# Reading a minibinder's interface with a C-type lectin domain

The surface this binder covers is made mostly of loops, with exposed aromatic and aliphatic side chains bordered by lysine and arginines. It belongs to a C-type lectin domain-containing protein from Galliformes, and an 89-residue minibinder lays its first two helices across it.

Target: MQPSLILVLTLLCMASALHPAPWQTVEVTVGTEEGSKQHFAVVKSPRTYQRAQSYCQDVYKGHLASVHSTATNEQLRKLAATYTYFSLWIGAVTTCKNGSWKTSWEDLSPWNYANWAAGQPCRLFTTCTVLSPRDGLWRSRICFQLRPFICQY

Starting binder: NKEKKIDLLDEIAREFGKRYPADEEIYEFIYDFFMELIEDNEELTDENADKLIEKFADRAKENGFSDENIKEAVELFKAALKKLIKRLQ

A model of the two together, with the target as the first chain:
Amino acid sequence: MQPSLILVLTLLCMASALHPAPWQTVEVTVGTEEGSKQHFAVVKSPRTYQRAQSYCQDVYKGHLASVHSTATNEQLRKLAATYTYFSLWIGAVTTCKNGSWKTSWEDLSPWNYANWAAGQPCRLFTTCTVLSPRDGLWRSRICFQLRPFICQY
Amino acid sequence: NKEKKIDLLDEIAREFGKRYPADEEIYEFIYDFFMELIEDNEELTDENADKLIEKFADRAKENGFSDENIKEAVELFKAALKKLIKRLQ
């Protein structure tokens, strides 16, 4: 078992002692290709996109995750797959601005990487982005759906 | 409670994914429907099952799935609902 998975399991056992976490919130530190450390939390308790973003802000002082590399995307996919079978919110929203559709990160970081499934994103109305733990691909979903999510902090 | 229902749904989906490879969109559609049932505190019981299956089938038709995909989604939903009801006992 990888050391990061052992640490995650240990923190799950201790989370109720430090903060009464609902039941399946897991924190991990993930290295990026740039060498910086990023902290992610997989929150299994489903929320609408907006409530998920607020949760990341209020609980972690962060935001829904931004993803800037294949390596980070795969690390998040593998982590999330241990906790949920279903797609999770990440911090990308597709909106129409000045007659053109644009996707952007909640943390305002550069839009420099994407892992869309074929035919995605949907450009019919404002949509939110999920990452699938099954294939790692991103898809548009209606923002009011209830989904697990990934916070970054 | 809602957390237990969500955990059981996840376990059932993992089992079904191994036995019944289906399109990503079918599994995700079934998930979204179950989440609505859970949030609305719908009764997940044998007595209510036929009503929920009919409601699901109607929703799948409205969603624009092909007839083949509707048939597949309804069969998966029926099987998942039966397992969920049994495990909630």

Every structure and outcome here is computed, not measured. Each step makes substitutions in the working design, the best binder so far, and is judged against it.

## Step 1: G17P/E39M

Binder G17, in helix 1, grazes target Y85, while E39, in helix 2, rests on target L146. Does G17P/E39M raise, lower or preserve predicted binding?

It lowers it sharply. M39 still meets L146, but P17 makes no lasting contact, and binder A13 leaves target Y85 and F86. Proline probably distorts helix 1.

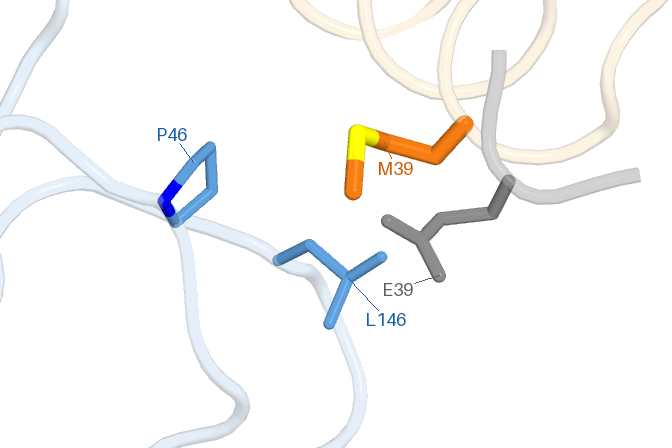
E39M near target P46 and L146, with the old side chain gray, the new one orange and target residues blue. These views use one predicted model apiece and draw its polar contacts as dashes; the discussion ignores those that don't recur across predictions.

## Step 2: L9G/D10N/R14K

In helix 1, L9 brushes target F86. D10 forms a salt bridge with target K44, and both D10 and R14 hydrogen-bond to the target's T84 region. Does L9G/D10N/R14K leave predicted binding better or worse?

Far worse, with no reliable pose. Asparagine lacks the charge, lysine offers fewer hydrogen bonds and glycine loosens helices, so any could contribute.

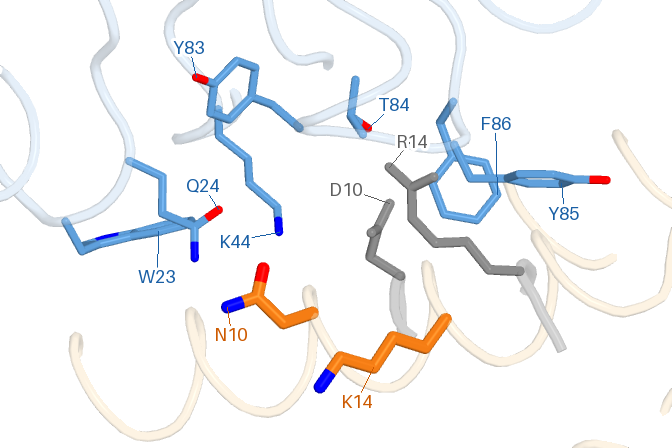
D10N/R14K overlaid on the earlier pose, near target K44, T84 and Y85.

## Step 3: D10R/E25Q/E28R

Binder D10 pairs with target K44. In helix 2, E25 pairs with target R139 and R141, and E28 with R134, R141 and R147. True or false: D10R/E25Q/E28R is predicted to favor binding.

False; it is strongly disfavored, and the binder's placement becomes uncertain. Arginines facing a positive surface probably turn attraction into repulsion.

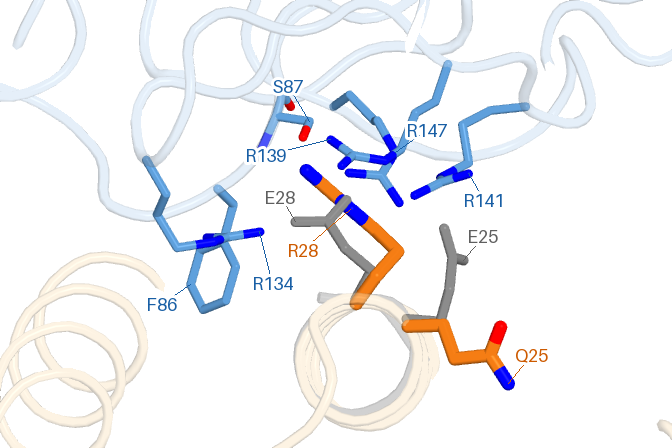
E28R/E25Q overlaid on the earlier pose, near target R134, R139, R141 and R147.

## Step 4: R14P/Y31Q/E39Q

Binder R14 hydrogen-bonds to the target backbone at A81 and T84. Y31, in helix 2, lies against target F86 and R147, and E39 against L146. Would R14P/Y31Q/E39Q make the modelled binding worse or better?

Much worse, and no trustworthy pose emerges. A helical proline and the loss of an aromatic ring are both plausible causes.

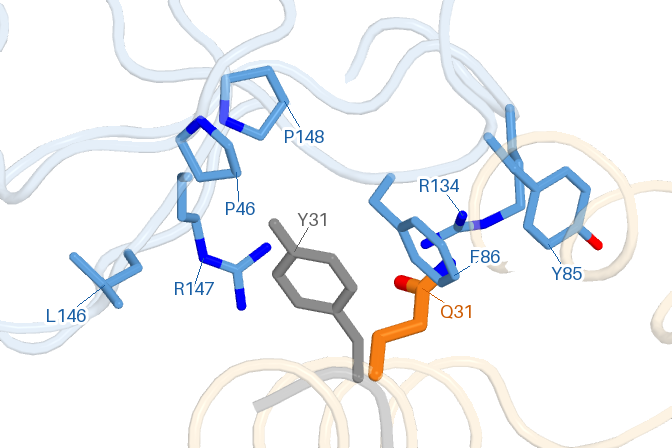
Y31Q overlaid on the earlier pose, near target F86, L146 and R147.

## Step 5: E3G/Y31K

Binder E3, early in helix 1, touches target W23. Y31, besides its packing, hydrogen-bonds to the backbone of target L146. Should we keep E3G/Y31K, cut it or stay indifferent?

Cut it; predicted binding falls steeply. G3 loses W23, and K31 retains only F86. Lysine probably suits the neighborhood of target R147 poorly.

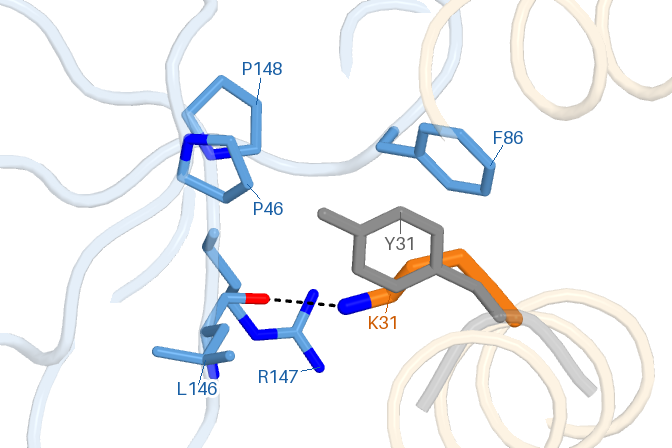
Y31K near target F86, L146 and R147.

## Step 6: M35V/N63E/F65Y

Binder M35, in helix 2, sits against target P46 and L146. N63 in helix 3 and F65 in a loop make no stable target contact. Does M35V/N63E/F65Y raise, lower or preserve computed binding?

It raises it, and this becomes the working design. V35 keeps both partners, while positions 63 and 65 stay off the interface. Binder Y31 trades its hydrogen bond for packing on target P148, and E28 gains a backbone hydrogen bond to target R147, though some salt bridges go. Compact valine may let helix 2 settle differently, but its effect is not isolated.

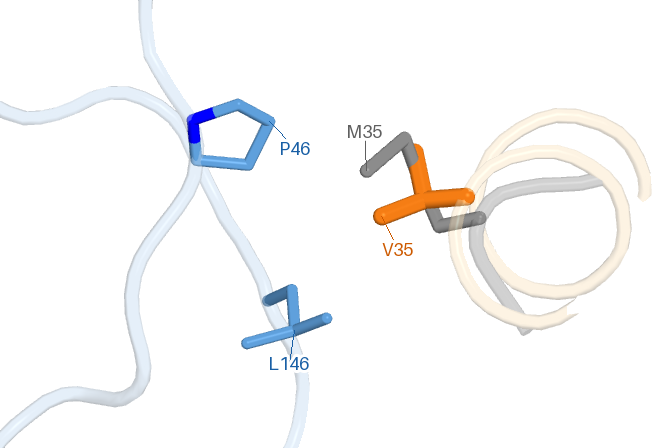
M35V beside target P46 and L146.

## Step 7: D7E/Y31N

Binder D7, in helix 1, pairs with target K44, and Y31 now spans target F86, R147 and P148. Is predicted binding better or worse with D7E/Y31N?

Worse, by a wide margin. E7 meets target W23 instead of K44, and N31 reaches only F86. Keeping the charge does not keep the salt bridge, and asparagine seems too small to replace the ring.

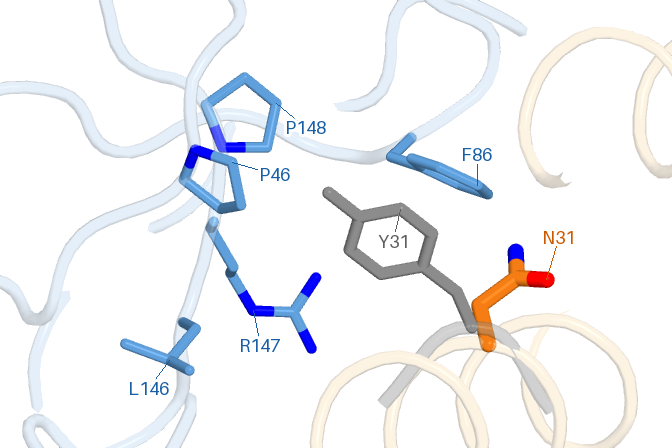
Y31N near target F86, R147 and P148.

## Step 8: I6R/V35P/E39F

Binder I6, in helix 1, and V35 share target P46, while V35 and E39 share L146. True or false: I6R/V35P/E39F should favor binding in the model.

False; it fares far worse, without a dependable pose. Proline may break helix 2, and arginine brings positive charge toward target K44.

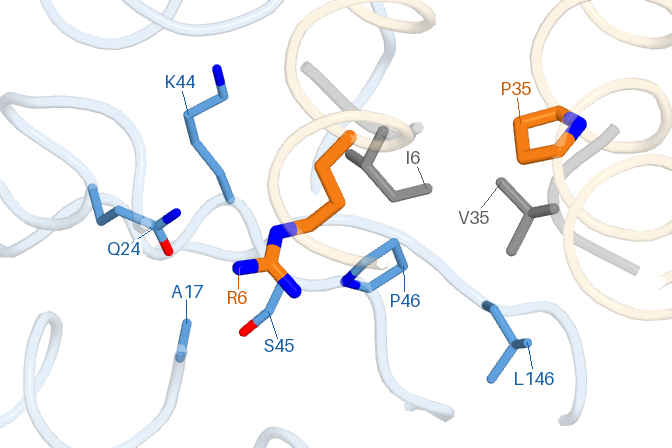
I6R/V35P overlaid on the earlier pose, near target K44, P46 and L146.

## Step 9: A22Y/E24D

Binder A22, in the loop before helix 2, skims target R134. E24 hydrogen-bonds to target S132 and pairs with R134 and R139, close to the like-charged D135. Would A22Y/E24D make predicted binding worse or better?

Neither, so the working design stays. Y22 finds no steady partner, and D24 keeps R134, still near D135, but loses S132 and R139. Those lost contacts appear dispensable.

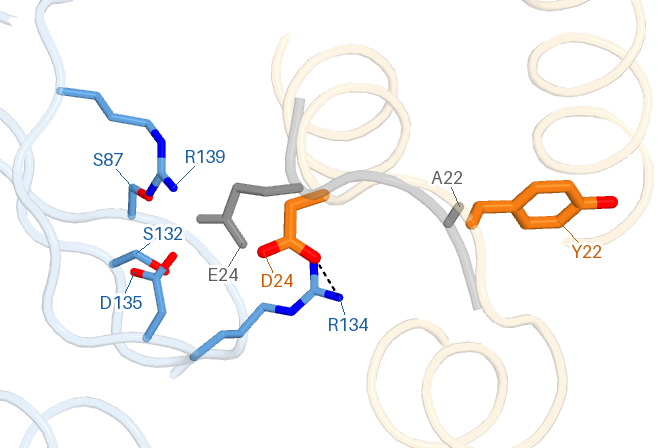
E24D/A22Y near target S132, R134, D135 and R139.

## Step 10: E3M/I6M/D32S

Binder E3 now just reaches target Q24, I6 rests on target P46, and D32, in helix 2, pairs with target R147. Is E3M/I6M/D32S one to keep, cut or shrug at?

Cut; computed binding drops heavily. M3 lies against target K44 and S45, and M6 keeps P46, but S32 loses hold. Binder Y31's packing and E28's backbone hydrogen bond to R147 also go, suggesting that D32 helps organize this site.

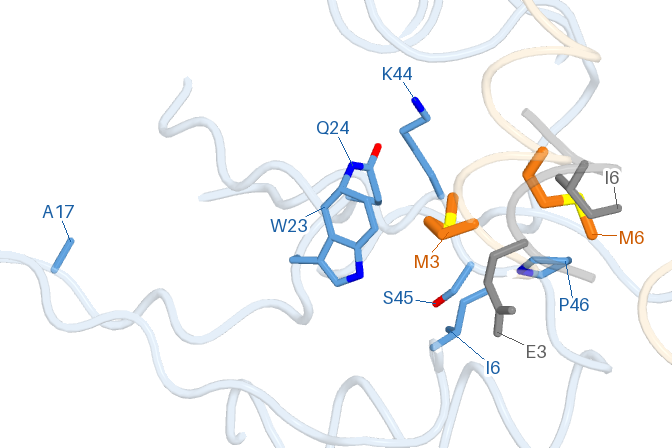
E3M/I6M near target Q24, K44, S45 and P46.

## Step 11: E28D/Y31M/D32E

Binder E28 hydrogen-bonds to target S87 and joins Y31 and D32 around target R147. Does E28D/Y31M/D32E raise, lower or preserve expected binding?

It lowers it. D28 pairs with target R141 and R147 but loses S87, M31 touches only F86, and E32 moves to Q145. The charges are unchanged, so length and shape probably matter.

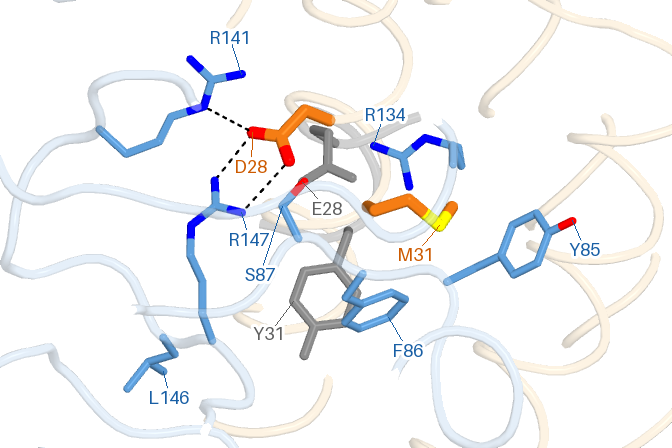
E28D/Y31M near target F86, S87, R141 and R147.

## Step 12: A13G/D23K

Binder A13, in helix 1, nestles against target Y85 and F86, and loop residue D23 glances off target R134. Does A13G/D23K leave modelled binding better or worse?

Better, and both substitutions carry forward. G13 only grazes the rings, and K23 has no regular partner. Binder E24 now packs against R134 without a salt bridge and is clear of target D135. Relieved repulsion may help, but the contacts do not clearly explain the gain.

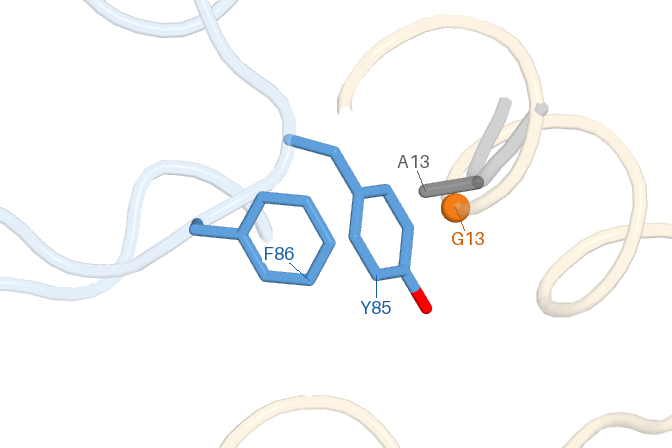
A13G beside target Y85 and F86.

## Step 13: E3M/D10N

Binder E3 lies on target W23, while D10 pairs with K44 and hydrogen-bonds to T84 and the Y85 backbone. True or false: E3M/D10N is expected to favor binding.

False; it is heavily disfavored, and the pose shifts. M3 moves to target K44 and S45, and N10 holds only T84. The missing charge is a likely cause, though E3M also features in step 10's decline.

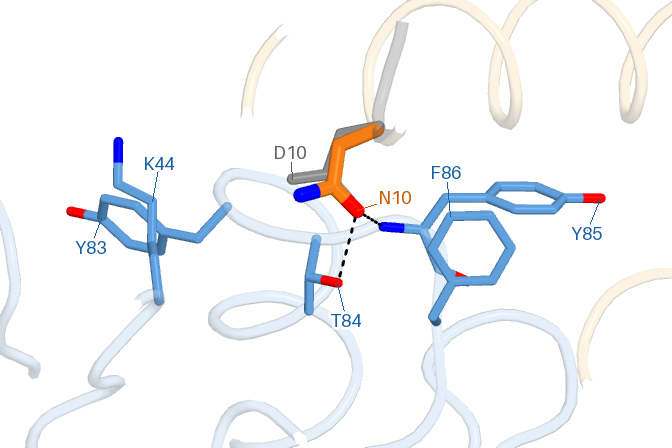
D10N near target K44, T84 and Y85.

## Step 14: R14L/E28Y

Binder R14 hydrogen-bonds to the backbone of target A81 and rests on Y85. E28 links target S87, R134 and R147. Would R14L/E28Y make computed binding worse or better?

Far worse, in a different pose. L14 packs against target T84 and Y85, and Y28 touches P46, F86, R147 and P148, with hydrogen bonds around T84 to S87. These apparently cannot replace the original polar network.

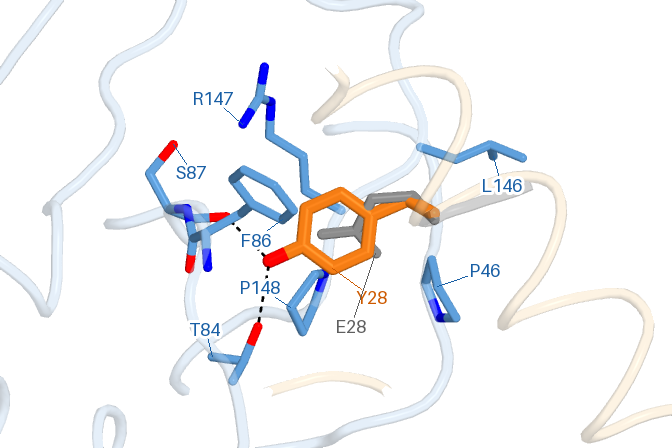
E28Y near target F86, S87 and R147, with the old binder overlaid on the new pose.

## Step 15: I6Y/Y27R

Binder I6 meets target P46, and Y27, in helix 2, lies against target Y85. What is the call on I6Y/Y27R: keep, cut or indifferent?

Cut; predicted binding worsens. Y6 keeps P46, and R27 packs against and hydrogen-bonds to Y85, but sits near target R134. That repulsion may outweigh the salt bridges that binder E24 and E25 regain.

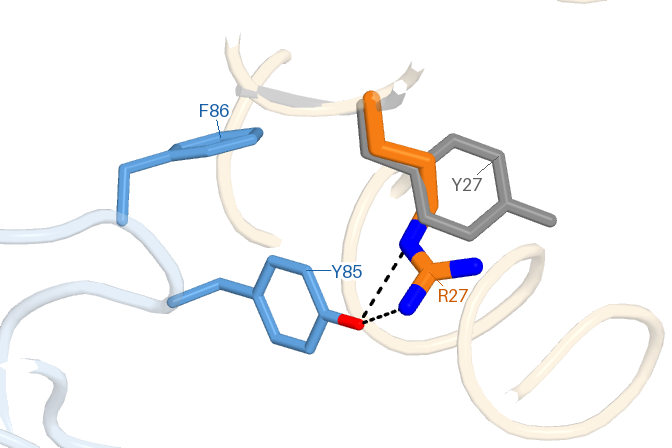
Y27R beside target Y85 and F86.

## Step 16: L9R/Y31H

Binder L9 lightly touches target F86, and Y31 covers F86 and P148. Does L9R/Y31H raise, lower or preserve predicted binding?

It lowers it greatly, leaving the pose unresolved. Histidine's smaller, more polar ring may fit poorly, and arginine adds charge near a positive surface.

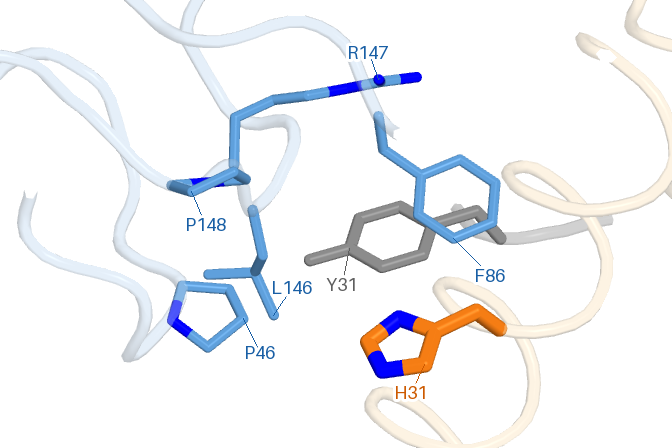
Y31H overlaid on the earlier pose, near target F86, R147 and P148.

## The final design

The best design comes from step 12 and carries A13G/D23K/M35V/N63E/F65Y. It is predicted to bind far better than the start, with a confidently modelled interface.

Final binder: NKEKKIDLLDEIGREFGKRYPAKEEIYEFIYDFFVELIEDNEELTDENADKLIEKFADRAKEEGYSDENIKEAVELFKAALKKLIKRLQ

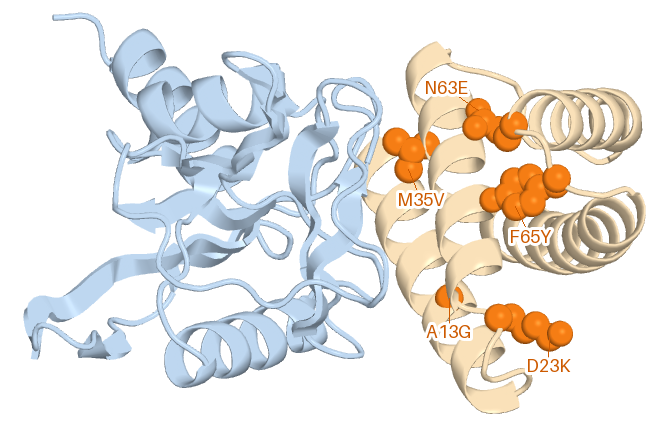
The final complex, with the target pale blue, the binder pale orange and side chains that differ from the start as orange spheres.

## What this target wants

Substitutions always came in groups, so these preferences are inferences. The predictions favor acids of the right length: binder D7 and D10 for target K44, E28 for S87, R134 and R147, and D32 for R147. Binder R14 supplies a hydrogen bond to the backbone of target A81.

They also favor tyrosines at binder positions 27 and 31, against target Y85 and the F86/P148 patch, and every variant replacing Y31 fares worse. Aliphatic I6 and V35 suit target P46, with V35 also covering L146. Binder positions 13 and 22 to 24 look more forgiving.

The predictions argue against prolines in the contacting helices, neutralizing or reversing the central acids, and pointing new positive charge at the target's lysine and arginines.